Reading the interface of a nanobody designed against RecX

The target is the regulatory protein RecX from an unclassified Chloroflexota bacterium, or possibly one domain of it. Its sequence is: MQENSEGLLDNDETILVMVHKRIRKRAGYDLDSEDITRALGELGYPLTEDEVLEGLGHLKREGYIRAFEDTDETVRRNPRIVRYWGLEITPEGAMKAIDLMNQFRYGA

The site combines helices and loops, with hydrophobic side chains alongside acidic ones. The binder is a nanobody of 116 residues, numbered sequentially rather than by an antibody scheme, and it starts as: QVQLVESGGGLVQPGGRLRLSCAASGFTPGIMLMQWYRQSPGTERELVAAINIFDDSADYGDSVKGRFTISRDNAKTTVYLEMNSLKPEDTATYYCSARSRRSEYWGRGTQVTVSS

All structures and binding outcomes described here come from computation, and none has been measured.

In the starting model, the binder's CDR1 loop lies against target Thr14, Tyr45 and Phe104. Phe54 of CDR2 sits among target Val17, Met18, Leu40 and Leu43, while Arg101 and Arg102 of CDR3 face target Glu13. Each candidate is made from the best design so far, called the template, and compared with it.

With Met32Phe and Asp59Thr, the binder is predicted to hold the target more tightly. In CDR1, Met32 touches target Glu13, Val17 and Phe104, and the phenylalanine keeps these while also reaching Thr14 and Leu100. In CDR2, Thr59 rests against target Tyr106, which the aspartate only grazes. A ring may fill this partly hydrophobic surface better than a flexible chain, though either mutation could supply the gain. Both enter the template.

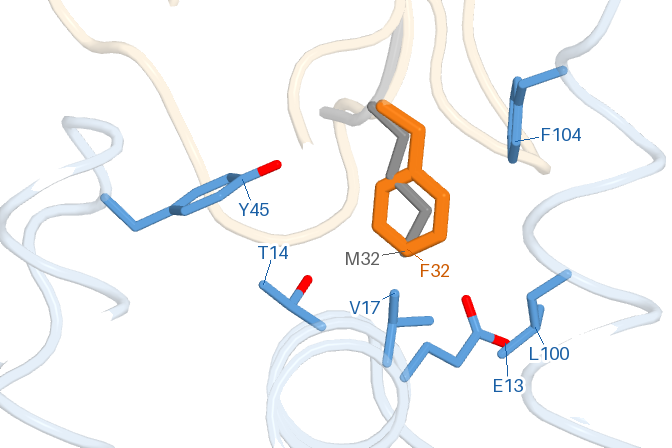
Met32Phe near target Val17, Leu100 and Phe104, with the old side chain gray, the new one orange and target residues blue. These views use one predicted model apiece and draw its polar contacts as dashes; the text follows the consensus of the predictions, so the two can differ.

Applied to this template, Pro29Ala and Asn52His are predicted to benefit binding. Ala29 in CDR1 keeps the proline's contacts with target Asn11 and Leu47 and adds Thr14. His52 in CDR2 settles against target Met101, which the asparagine hardly reaches, and framework Lys76 picks up target Gly44. A freer backbone at 29 and a larger side chain at 52 may each tighten the fit. Both are carried forward.

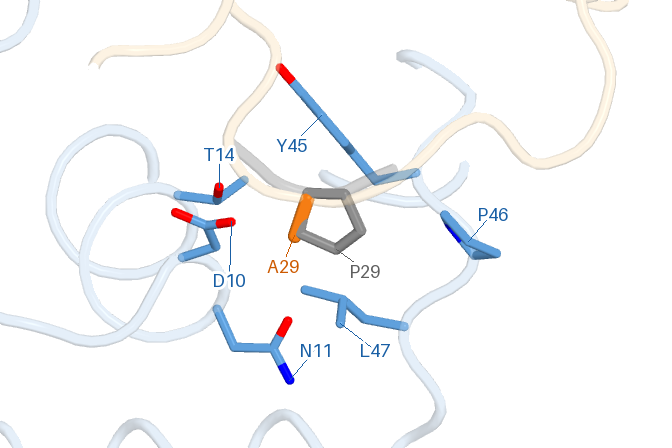
Pro29Ala beside target Asn11, Thr14 and Leu47.

Where Phe54Thr and Arg102Ile are made, predicted affinity falls steeply. In the template, Phe54 nestles among target Thr14, Val17, Met18, Leu40, Leu43, Tyr45 and Met101. Arg102 forms salt bridges with target Asp10 and Glu13 and a hydrogen bond to the Leu8 backbone. The candidate cannot be placed reliably on the target, but threonine is presumably too small for that pocket, and isoleucine cannot pair with acids. The template stays.

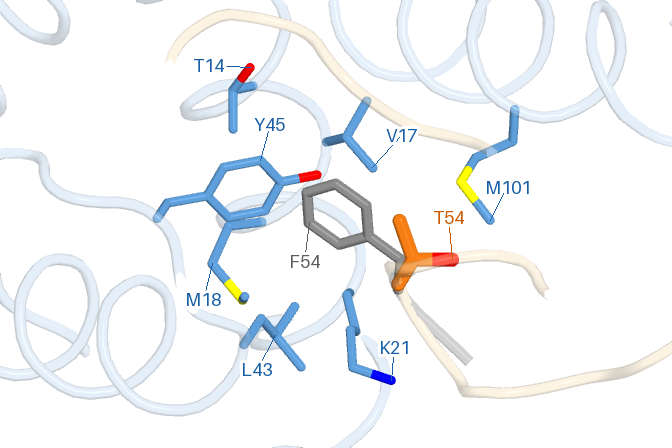
Phe54Thr overlaid on the template's pose, among target Val17, Met18, Leu43 and Tyr45.

If Asp55Glu and Arg101Thr are tested, the candidate is expected to come out ahead of the template. In CDR2, position 55 trades a salt bridge with target Arg105 for packing against Met101. Thr101 replaces the arginine's salt bridge to target Glu13 with a hydrogen bond and still touches Phe104. It also removes a positive charge from near target Lys96, a relief that may help offset the lost ion pairs. Both mutations are kept.

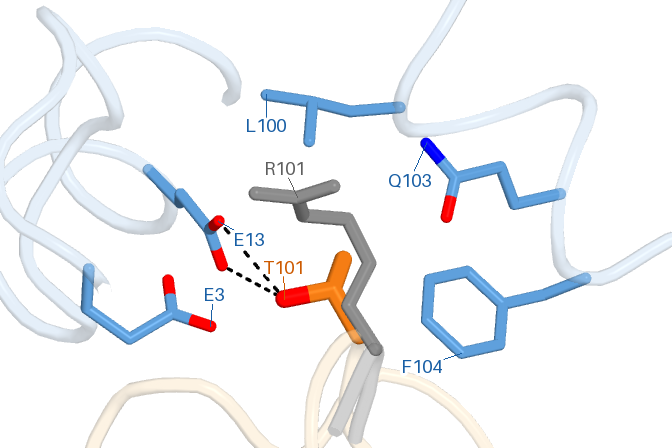
Arg101Thr with target Glu13, Gln103 and Phe104.

The binder next receives Gly30Glu and Arg102Gln, and the computed outcome is a large decline. Gly30 in CDR1 normally hydrogen-bonds through its backbone to target Thr14, a close approach that may leave little room for a side chain. Glutamine at 102 can donate hydrogen bonds but lacks the charge that suits target Asp10 and Glu13. No dependable bound structure emerges to check either idea, and the pair is dropped.

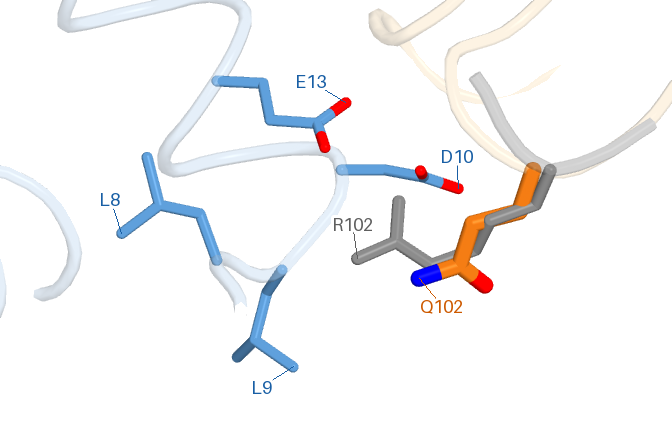
Arg102Gln overlaid on the template's pose, near target Leu8, Asp10 and Glu13.

With Phe32Trp and Thr59Asp, the modelled binder holds the target far less tightly. Trp32 keeps the phenylalanine's partners, adds target Met101 and hydrogen-bonds to Thr14. However, the backbone bond to target Thr14 moves from binder Gly30 to Ala29, and Phe54 loses target Leu40. Asp59 all but gives up target Tyr106. The larger ring may displace its neighbors, so extra contacts at one residue need not mean a better interface. Neither mutation is retained.

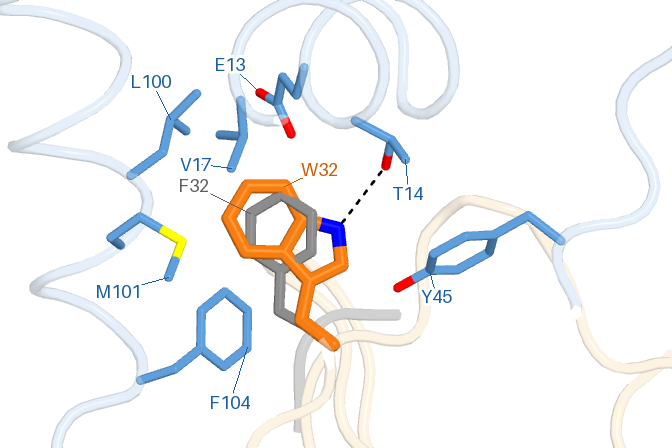
Phe32Trp among target Thr14, Val17, Met101 and Phe104.

Applied to the same template, Thr28Val and Phe54Arg are predicted to be highly detrimental. Thr28 in CDR1 only brushes target Tyr45 and Pro46, whereas Phe54 occupies the hydrophobic pocket. Burying a charge there would be costly, which makes the arginine the likelier cause, although the candidate has no trustworthy placement and the mutations are not separated. The template is unchanged.

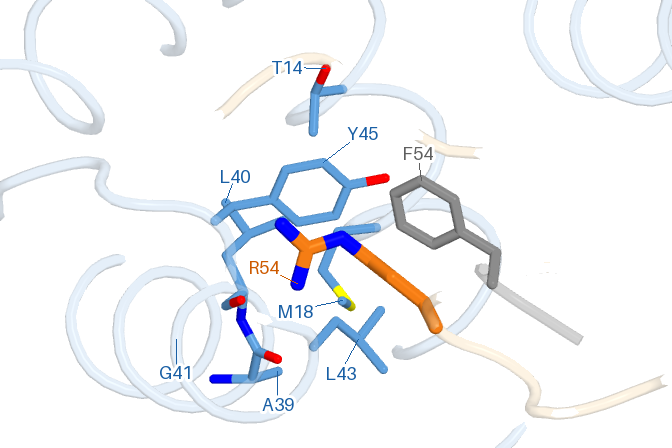
Phe54Arg overlaid on the template's pose, near target Met18, Leu40, Leu43 and Tyr45.

Where Phe32Leu and Phe54Leu are made, computed affinity drops sharply. Leu32 retains target Thr14 and Phe104 but loses Glu13, Val17 and Leu100. Leu54 keeps its backbone hydrogen bond to target Lys21 but no longer reaches Leu40, Leu43 or Met101. Hydrophobicity alone seems insufficient, since the smaller leucines cover less surface than the flat rings. Both phenylalanines stay.

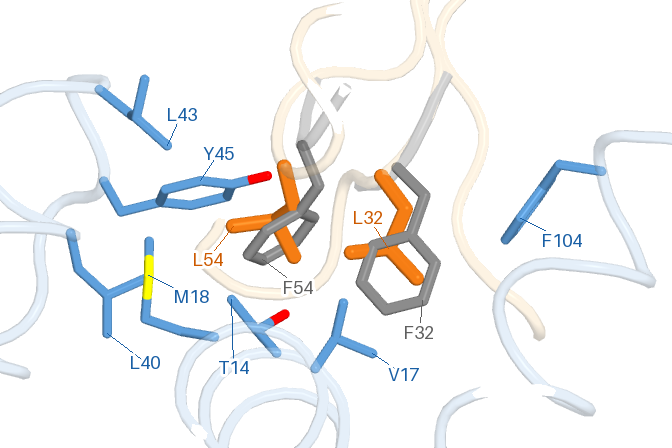
Phe54Leu and Phe32Leu with target Val17, Leu40, Leu43 and Phe104.

If Ser103Thr and Glu104Gln are tested, the prediction puts them ahead of the template. Neither CDR3 position touches the target steadily, before or after. Elsewhere, binder Leu33 gains target Ala108, the binder's framework Leu47 gains target Gly107, and Phe32 exchanges target Thr14 and Leu100 for Met101. The contacts offer no direct explanation, though shedding a negative charge may help against an acidic target. This candidate becomes the template.

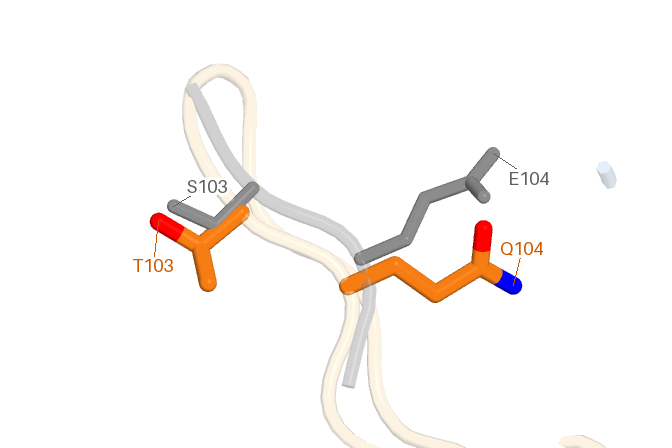
Ser103Thr and Glu104Gln, with no target residue near enough to draw.

The mutations Phe32Met and Leu33Phe are made in CDR1, and the predicted result is a steep decline. Methionine at 32 loses target Met101. Leu33 lies against target Phe104, Gly107 and Ala108, whereas Phe33 meets Phe104 and Arg105. Binder Leu47, Ala50 and Thr59 all lose target Gly107, although Glu55 gains a salt bridge to target Arg105. Bulk at 33 may push away the target's C-terminal tail. The candidate is set aside.

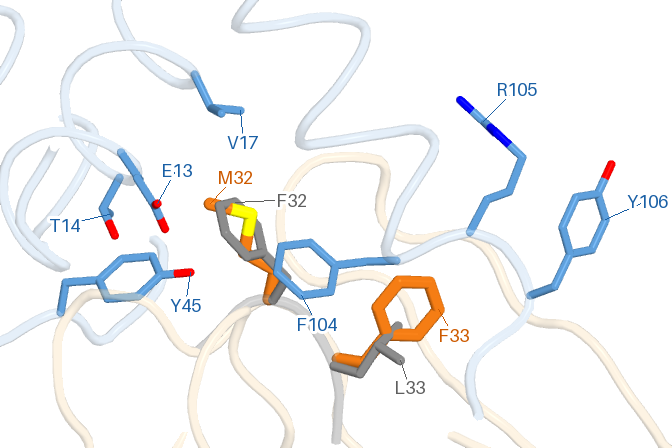
Phe32Met and Leu33Phe near target Val17, Phe104 and Arg105.

With Gly30Glu and Thr59Ser, the binder is expected to bind much more weakly. In the template, the Gly30 backbone bonds to target Thr14, and Thr59 touches target Gly107. Serine removes only a methyl group, while glutamate adds bulk and charge near target Asp10. As with the earlier Gly30Glu candidate, no convincing complex emerges, which casts suspicion on the glutamate without isolating it. The template stands.

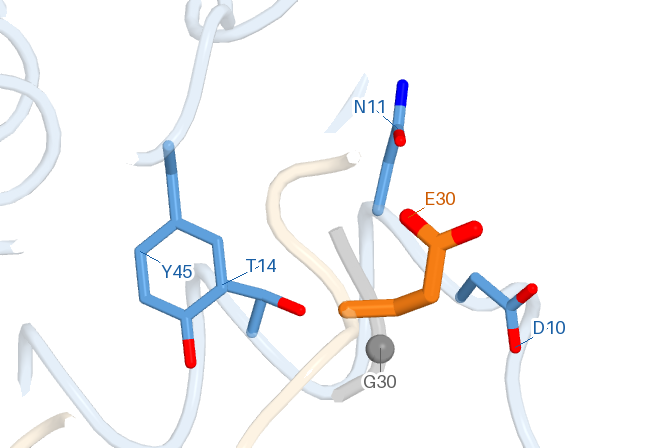
Gly30Glu overlaid on the template's pose, beside target Asp10, Asn11 and Thr14.

Applied together, Ala29Pro and Phe32Trp are predicted to harm binding greatly. Pro29 exchanges packing against target Thr14 for a backbone hydrogen bond to it. Trp32 again spreads widely and bonds to target Thr14, and again binder Gly30 loses its own bond there. Binder Phe27 also loses target Gly44. The repetition suggests that tryptophan disturbs how CDR1 sits, and neither mutation is adopted.

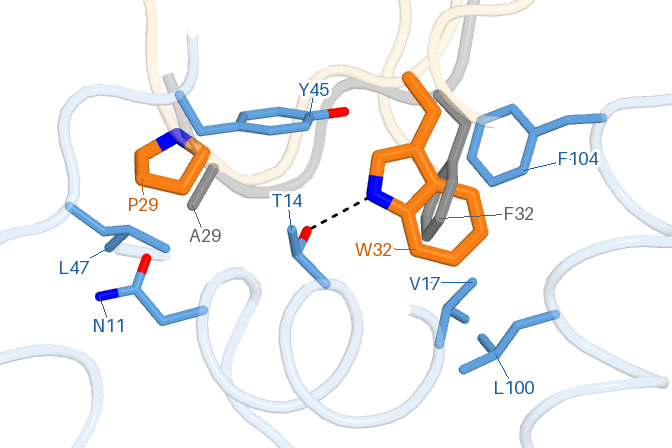
Phe32Trp and Ala29Pro with target Asn11, Thr14, Val17 and Phe104.

Where Gly30Ala and Phe54Pro are made, modelled affinity plunges. Ala30 touches target Tyr45 in place of the glycine's hydrogen bond to Thr14. Pro54 gives up the whole pocket and touches only target Lys21, without the former backbone bond. The binder shifts, bringing Phe32 against target Lys21 and Leu43 and taking Phe27 off target Gly44 and Tyr45. One or both original residues probably help fix its orientation, and both remain in the template.

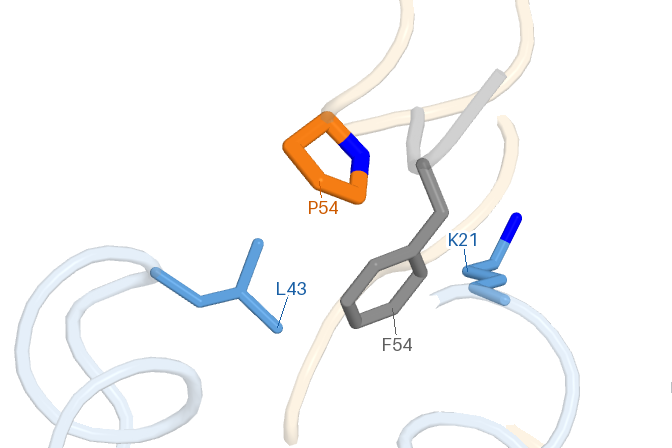
Phe54Pro near target Lys21 and Leu43, with the template laid onto the candidate's pose.

If Leu33Tyr and Phe54Tyr are tested, they are expected to finish far behind the template. Tyr33 holds target Phe104 but loses Gly107 and Ala108. Tyr54 keeps most of the pocket and gains a hydrogen bond to the target's Thr14 backbone, yet loses Leu40. That bond may not repay the cost of burying a hydroxyl, or the harm may lie mainly at 33. The pair is discarded.

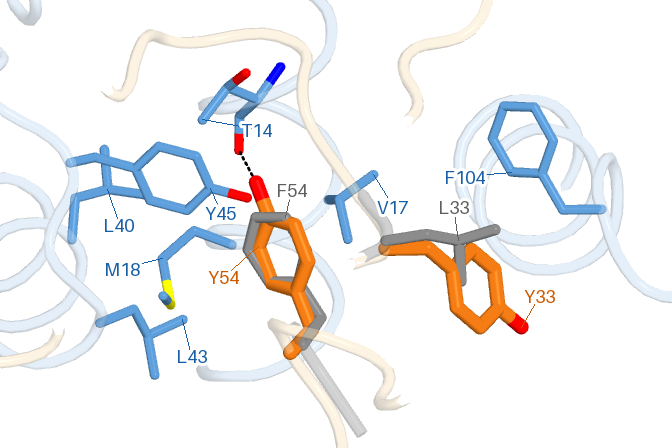
Phe54Tyr and Leu33Tyr with target Thr14, Leu40, Tyr45 and Phe104.

Another candidate carries Phe32Asp and Ile53Ala, and the computed outcome is a severe decline. Phe32 normally lies against target Glu13, Val17, Met101 and Phe104, and Ile53 in CDR2 covers target Leu43 and Tyr45. The new binding arrangement is uncertain, but aspartate would put a negative charge beside an acid in oily surroundings, and alanine would cover less than isoleucine. Neither goes forward.

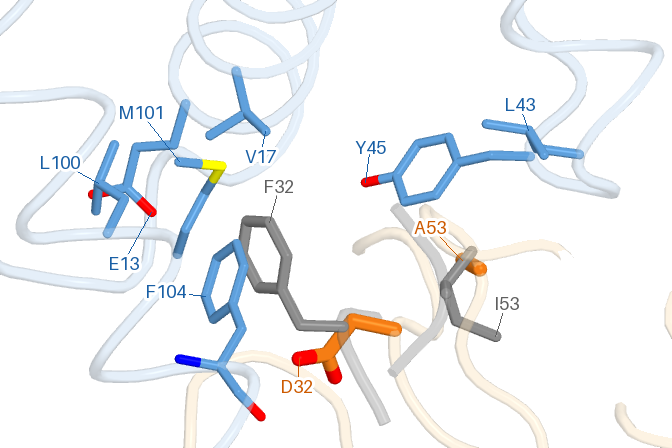
Phe32Asp and Ile53Ala with target Glu13, Leu43, Tyr45 and Phe104.

With Leu33Phe and Ser100Thr, the binder is predicted to grip the target far less tightly. Position 100 in CDR3 only skims target Phe104 in either form. Phe33 keeps that residue but loses target Gly107 and Ala108, while binder Gln35 loses its hydrogen bond to the Gly107 backbone. Every candidate with a ring at 33 loses contact with this tail, suggesting that leucine fits better. The template is retained.

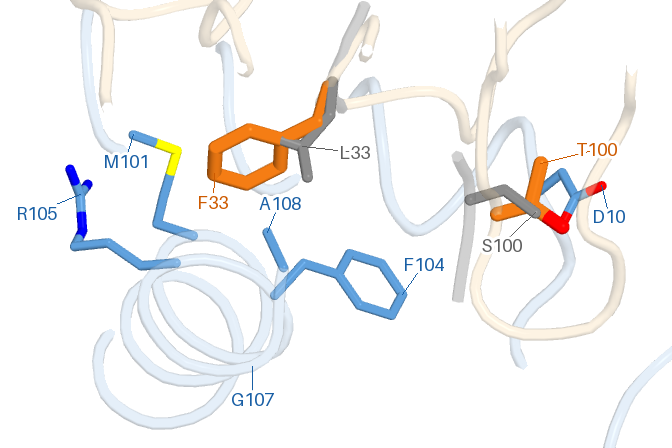
Leu33Phe and Ser100Thr near target Phe104, Gly107 and Ala108.

The best design overall carries Pro29Ala, Met32Phe, Asn52His, Asp55Glu, Asp59Thr, Arg101Thr, Ser103Thr and Glu104Gln. It is predicted to bind far better than the starting nanobody, with a confidently modelled interface. Its sequence is: QVQLVESGGGLVQPGGRLRLSCAASGFTAGIFLMQWYRQSPGTERELVAAIHIFEDSATYGDSVKGRFTISRDNAKTTVYLEMNSLKPEDTATYYCSARSTRTQYWGRGTQVTVSS

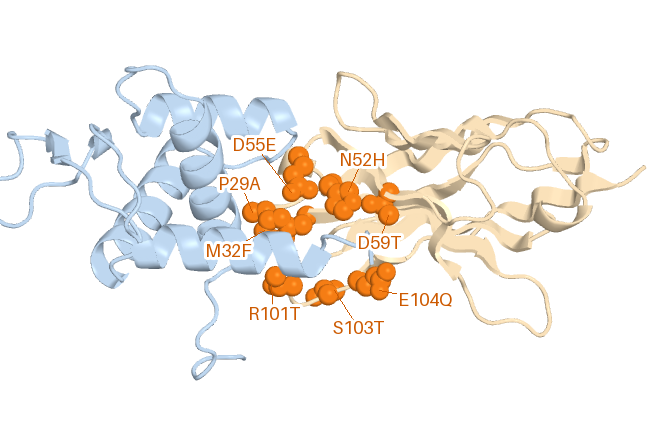
The whole final complex, with the target pale blue, the binder pale orange and side chains that differ from the start as orange spheres.

Against this target, the predictions favor phenylalanine at binder position 54, filling the pocket around target Met18, Leu40 and Leu43, and at 32, spanning target Val17, Met101 and Phe104. Around these, they favor Ile53 against target Tyr45, Leu33 against the target's tail, and small residues, Ala29 and Gly30, beside target Thr14. At the acidic edge they favor Arg102 paired with target Asp10 and Glu13, next to a neutral, hydrogen-bonding Thr101. Binder His52, Glu55, Thr59, Thr103 and Gln104 also accompany predicted gains.

Because the mutations come in pairs, each single-position preference is an inference. With that caution, the predictions argue against smaller, larger or charged replacements at 32 and 54, aromatic rings at 33, a side chain at 30, and loss of the positive charge at 102.